Target, the helical backbone metal receptor from Bacteria: KENLITPNPKLRACYLIWKDPYMTVGADTFIHDMLSHCGFENVFGNQLRYPVITVDDIRKANPSHLFLSSEPYPFSEKHIEALQKEFPITNIQFV

Starting nanobody, numbered sequentially along the chain: QVQLQESGGGLVQAGGSLRLSCAASGNTSDPAFVGWYRQAPGKEREFVAAIRGNRGTEYADSVKGRFTISRDNAKNTVYLQMNSLKPEDTAVYYCASMIGGYWGQGTQVTVSS

Folding the sequences together gives this model.
Amino acid sequence: KENLITPNPKLRACYLIWKDPYMTVGADTFIHDMLSHCGFENVFGNQLRYPVITVDDIRKANPSHLFLSSEPYPFSEKHIEALQKEFPITNIQFV
Amino acid sequence: QVQLQESGGGLVQAGGSLRLSCAASGNTSDPAFVGWYRQAPGKEREFVAAIRGNRGTEYADSVKGRFTISRDNAKNTVYLQMNSLKPEDTAVYYCASMIGGYWGQGTQVTVSS
Repeated sequence: KENLITPNPKLRACYLIWKDPYMTVGADTFIHDMLSHCGFENVFGNQLRYPVITVDDIRKANPSHLFLSSEPYPFSEKHIEALQKEFPITNIQFV
Repeated sequence: QVQLQESGGGLVQAGGSLRLSCAASGNTSDPAFVGWYRQAPGKEREFVAAIRGNRGTEYADSVKGRFTISRDNAKNTVYLQMNSLKPEDTAVYYCASMIGGYWGQGTQVTVSS
């Protein structure tokens, strides 16, 4: 059993950099390190590089936050709206 | 994309102080998550300090009590106050937009014994 002693629970985050297919960031990226130091746990931090993931993968990982990069993929408000329908209680925002 | 420019580096004697500045330019965004990394010759770039939005700050163990990160929202500038500097602090210091994933060009800090 891995016990993390945290003063506050880390917020669980998924960080998207691409769509069609969705791609996220793995443990060997600086974005992963940056998320960790900002109080987030990368829900895909058990993977490396830039994994391809599906909406079902995100749902199973159940993040509280979903970050949409401004590049390389040009995410926009319509993408937030679509994802918010799939994840009604998730905090979804551009970064 | 916001550009990050570091300044304030230089040569300082051990025990001295420096204040690094990180100014954001271009389209203004209010980067709630800003931090500093550093890279010494032959080493990997390592975390130094971060502002975590409205949830406080975090410091690497090696700089706790000596370095203070702060932000001036009016100037859109982040500072790293570095006190009690040691030769081990010698590195290029990079300002980072932590969630945005952008780095500045870096500023050299050299601490002589």

All structures and binding effects here were computed, and none has been tested by experiment.

The first design made M98G in the binder's CDR3, where methionine lay against the target's helical M34 and C38. It ranked far lower than the start, and the model could not place it reliably. In this parent, removing the side chain probably left a hydrophobic gap.

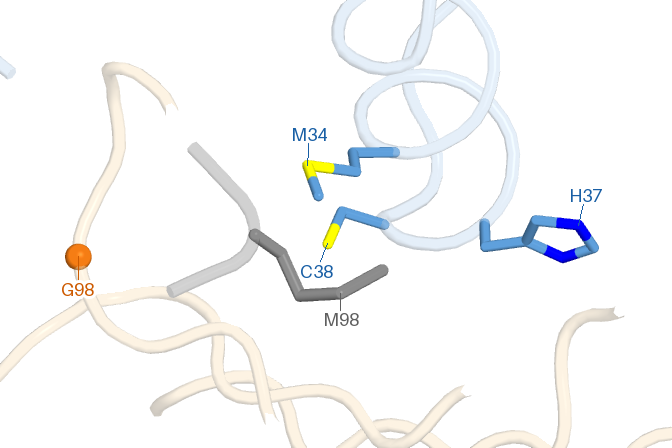
M98G overlaid on the parent complex, with the old side chain gray, the new residue orange and target M34, H37 and C38 blue. Each close-up shows one of several predicted models, with close polar atoms joined by dashes; the description keeps to bonds found in a majority of the models.

R52S changed a CDR2 arginine that rested on target H37 and C38. The result was a predicted loss, with no dependable binding arrangement. Serine may have been too short to reach the helix.

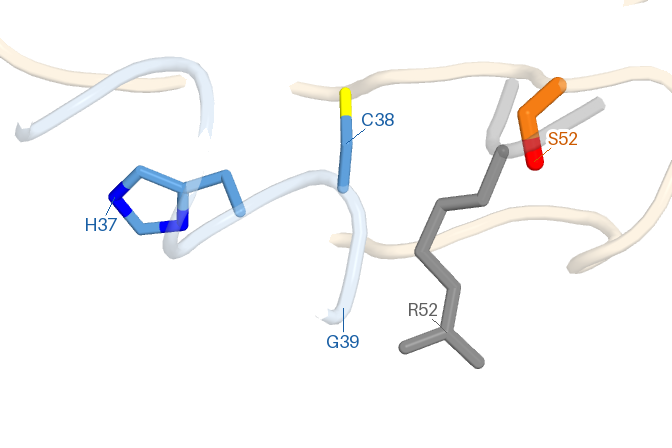
R52S overlaid on the parent complex near target H37, C38 and G39.

R52P replaced the same arginine with proline. This design scored far below the parent and had no settled placement. Besides lacking reach, proline may have strained the loop.

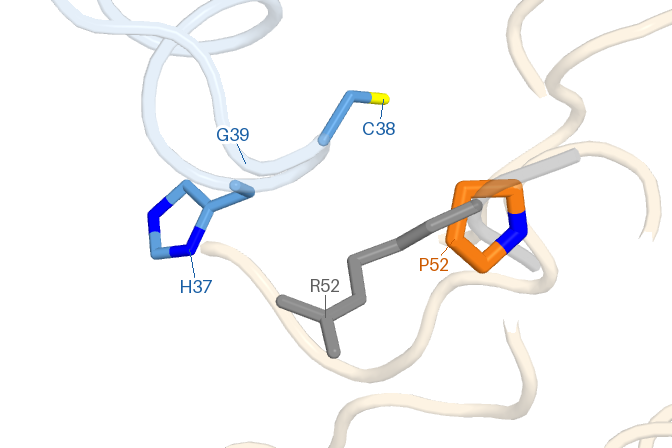
R52P superimposed on the parent complex beside target H37, C38 and G39.

G100V added a side chain in CDR3, where glycine had grazed target Y15. The modelled interaction got weaker. V100 met target E71 and the binder shifted: its A32 gained packing and a backbone hydrogen bond with target V95, and its F33 reached target F67. However, binder Y37, R52 and M98 lost target M34, H37 and C38, respectively. The new contacts apparently did not repay the looser hold on the helix.

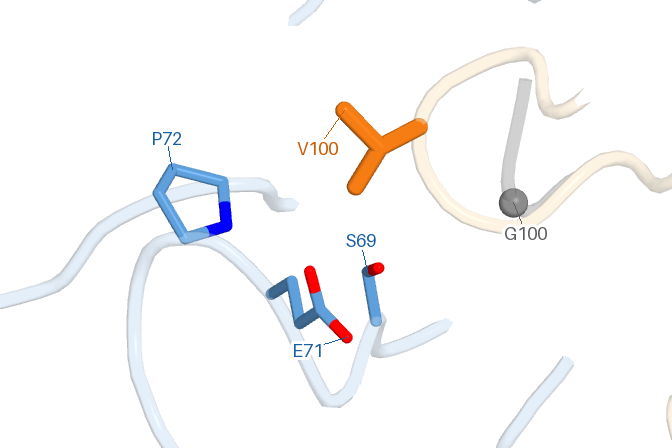
G100V near target S69, E71 and P72, with the parent overlaid on the new complex.

R55G and M98V came together, replacing a CDR2 arginine on target L11 and the methionine on target M34 and C38. The pair ranked far lower and could not be placed with confidence. Both edits shortened contacting side chains, and their effects could not be separated here.

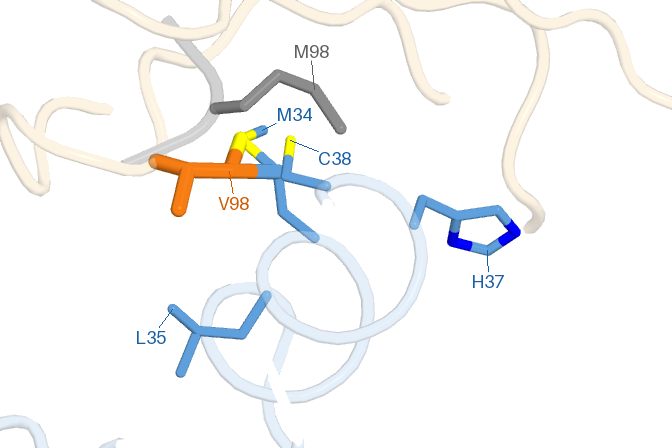
M98V beside target M34, L35, H37 and C38.

I99L altered a CDR3 residue that contacted target C38, F40, F67 and V95 and hydrogen-bonded through its backbone to target Y15. This was a predicted gain, and the design became the parent. Leucine kept the same partners. Branching farther from the backbone than isoleucine, it may have fitted this hydrophobic patch more comfortably.

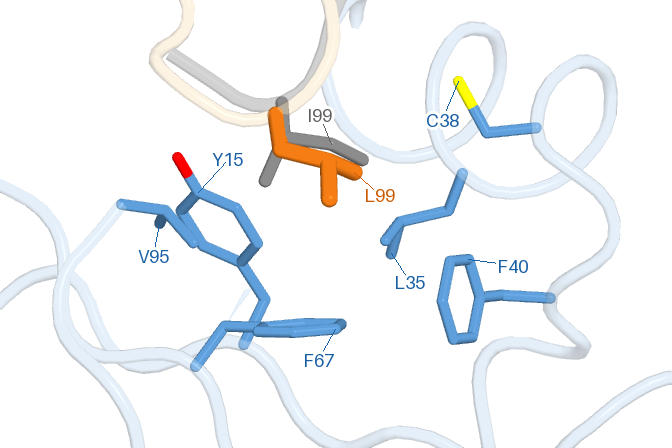
I99L among target Y15, L35, C38, F40, F67 and V95.

R55G was next made alone. In the new parent, this arginine only brushed target P9, L11 and G39. The design was much less likely to bind, by the model, and its position was uncertain. Such light contacts did not explain the loss, though glycine may have loosened CDR2.

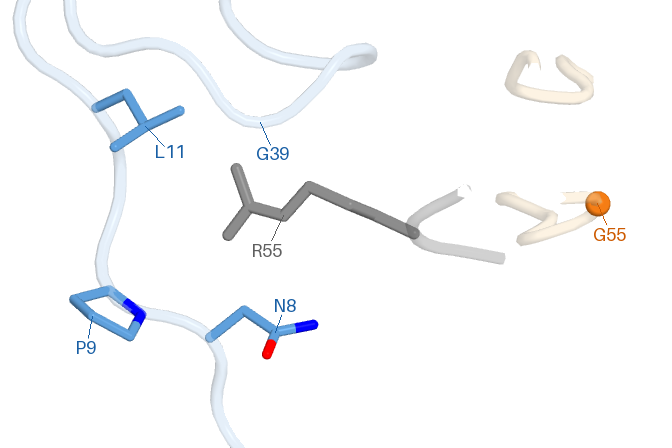
R55G overlaid on the parent complex near target N8, P9, L11 and G39.

P31F and E58N changed a CDR1 proline with no lasting target contact and a CDR2 glutamate that skimmed target H37. The design scored below the parent. N58 hydrogen-bonded to H37, F31 stayed clear of the target, and binder L99 traded target F40 for L35. The altered packing or the removed charge may have mattered, but neither edit could be singled out.

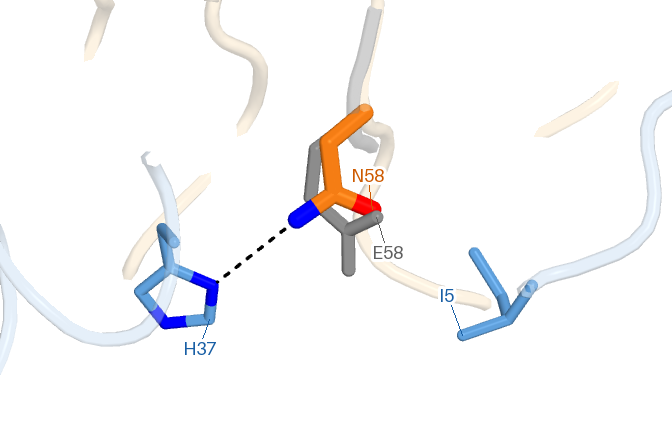
E58N beside target I5 and H37.

R52I put a branched hydrophobic residue in place of the arginine on target H37 and C38. A large predicted loss followed, with no clear docking arrangement. Hydrophobicity alone seemed a poor substitute for arginine's length and charge.

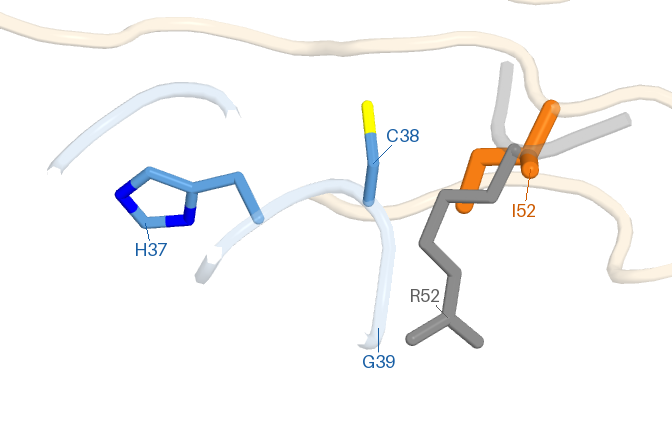
R52I overlaid on the parent complex by target H37, C38 and G39.

F33W enlarged the CDR1 ring lying against target C38 and F40. The modelled interaction got much weaker. Tryptophan touched the same residues, so the contacts offered no explanation, although the larger ring may have fitted less well.

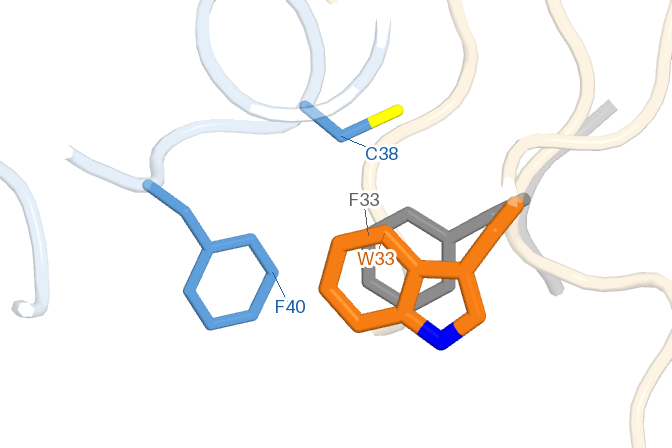
F33W next to target C38 and F40.

S29F and L99M changed a CDR1 serine without regular target contact and the leucine on target C38, F40, F67 and V95, whose backbone bonded to Y15. Together they ranked far lower, and no trustworthy complex emerged. Flexible methionine may have filled the patch less well, but S29F could also have been responsible.

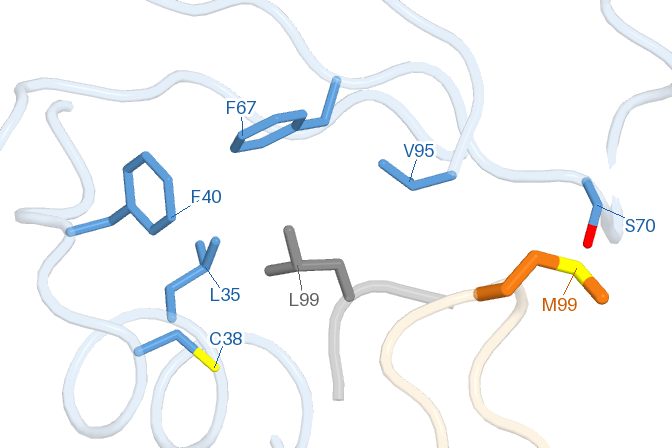
L99M overlaid on the parent complex among target L35, C38, F40, F67, S70 and V95.

R52I and R55G jointly removed the arginine on target H37 and C38 and the one near target P9, L11 and G39. The design scored far below the parent, without a reliable placement. This agreed with the large predicted loss from each edit alone.

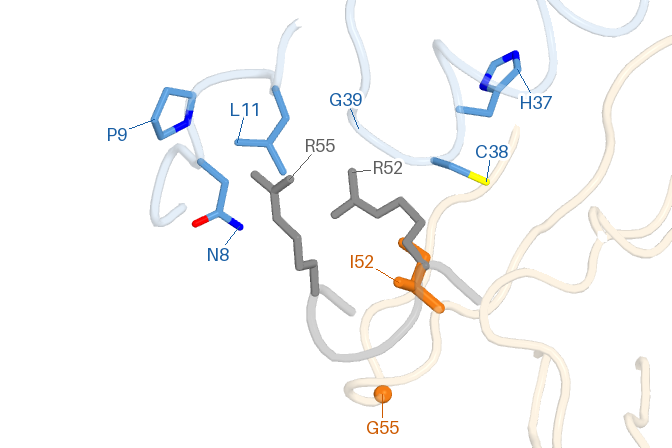
R52I and R55G overlaid on the parent complex near target N8, P9, L11, H37, C38 and G39.

S97T added a methyl group to a CDR3 serine in faint contact with target M34. It was less likely to bind, by the model. T97 made no consistent target contact, while binder L99 gained target M34 and L35. The contacts left the loss unexplained; branching may have disturbed the base of the loop.

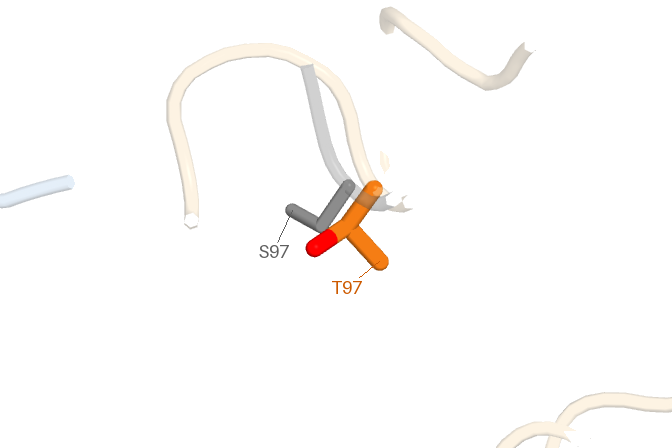
S97T, with no target residue close enough to be drawn.

D30P and A96Y replaced a CDR1 aspartate with no persistent target contact and a CDR3 alanine just touching target M34. The predicted loss was large, and the binder's position was unresolved. Tyrosine might have crowded the helix or proline distorted CDR1; neither was tested alone.

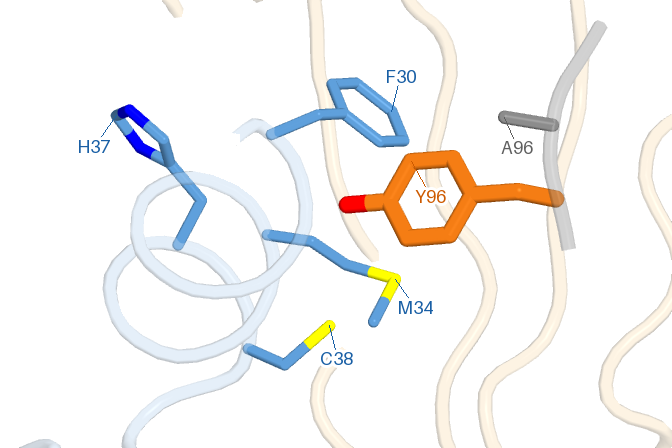
A96Y near target F30, M34, H37 and C38.

R52G removed the side chain resting on target H37 and C38. It ranked far lower and gave no dependable complex. As with serine, proline and isoleucine, the loss suggested a need for arginine's reach or charge.

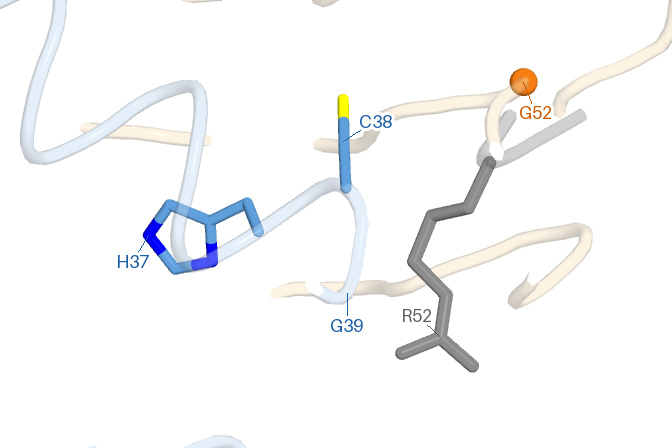
R52G beside target H37, C38 and G39.

R55N and M98E changed the arginine bordering target P9, L11 and G39 and the methionine on target M34 and C38. The design scored far below the parent and could not be positioned reliably. A charge against that nonpolar surface was plausibly costly, though losing R55 might have sufficed.

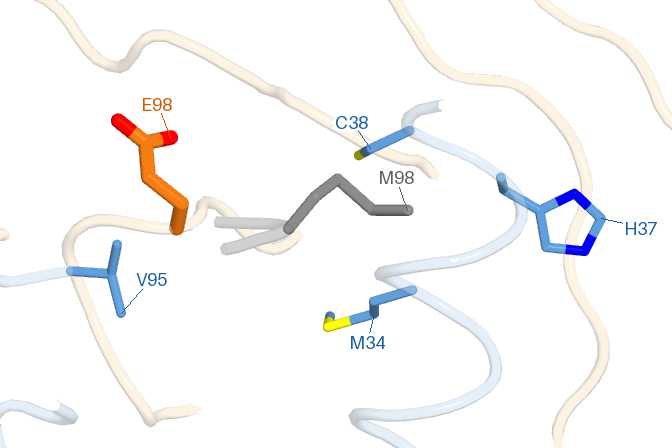
M98E overlaid on the parent complex near target M34, H37, C38 and V95.

P31F and M98G were combined, replacing the proline that lacked lasting target contact and the methionine on target M34 and C38. The modelled interaction got much stronger, and both edits were kept. F31 still made no regular contact. G98 took over the backbone hydrogen bond to target Y15 from L99, which now lay against target Y15 and L35. Binder Y102 gained a hydrogen bond to the backbone of target S70, while binder Y37 and R52 lost target M34 and H37, respectively.

Glycine may have let CDR3 settle differently, with leucine covering the hydrophobic surface. Yet M98G alone had ranked far lower in the I99 parent, and P31F had ranked lower alongside E58N. The gain therefore appeared to depend on the combination, possibly including L99.

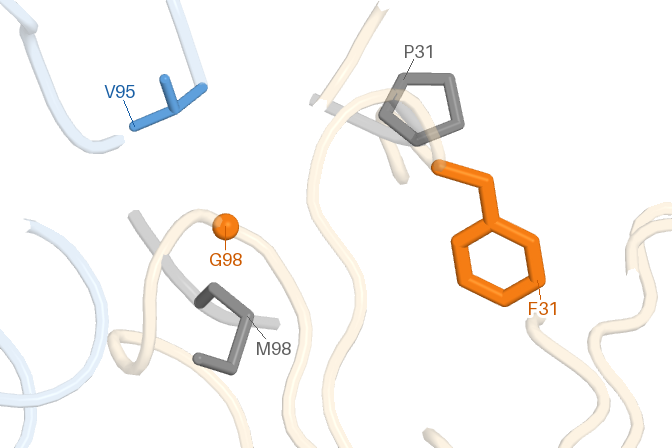
M98G and P31F, with target V95 drawn and the parent overlaid on the new complex.

The best design carried P31F, M98G and I99L, ranked far higher than the start and had a confidently modelled interface: QVQLQESGGGLVQAGGSLRLSCAASGNTSDFAFVGWYRQAPGKEREFVAAIRGNRGTEYADSVKGRFTISRDNAKNTVYLQMNSLKPEDTAVYYCASGLGGYWGQGTQVTVSS

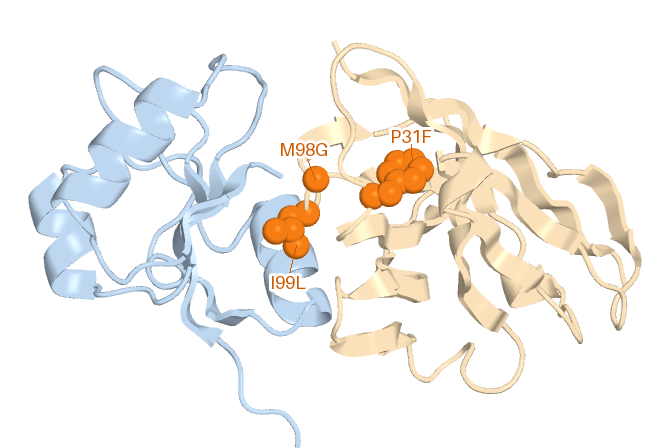
The final complex, with the target pale blue, the binder pale orange and side chains that differ from the start as orange spheres.

The predictions favored a binder that covered the target's helix from F30 to C38 and the adjacent hydrophobic patch. Leucine was preferred at binder position 99, against target Y15, M34, L35, C38, F67 and V95. Phenylalanine suited position 33, on target C38 and F40, and long, charged arginine suited position 52, on C38. R55 was also worth keeping despite its slight contact. Glycine at 98, its backbone bonded to target Y15, was favored only alongside F31 and L99.

Several unedited binder residues completed the modelled interface. Framework Y37, R45 and W103 covered target F30, Y37 also hydrogen-bonded to target D33, and F47 met target H37. In CDR3, Y102 bonded to target S70 and lay against E71 and V95. The predictions argued against shortening either CDR2 arginine, enlarging F33 to tryptophan, or placing branched side chains at 97 or 100, even where an edit brought new contacts.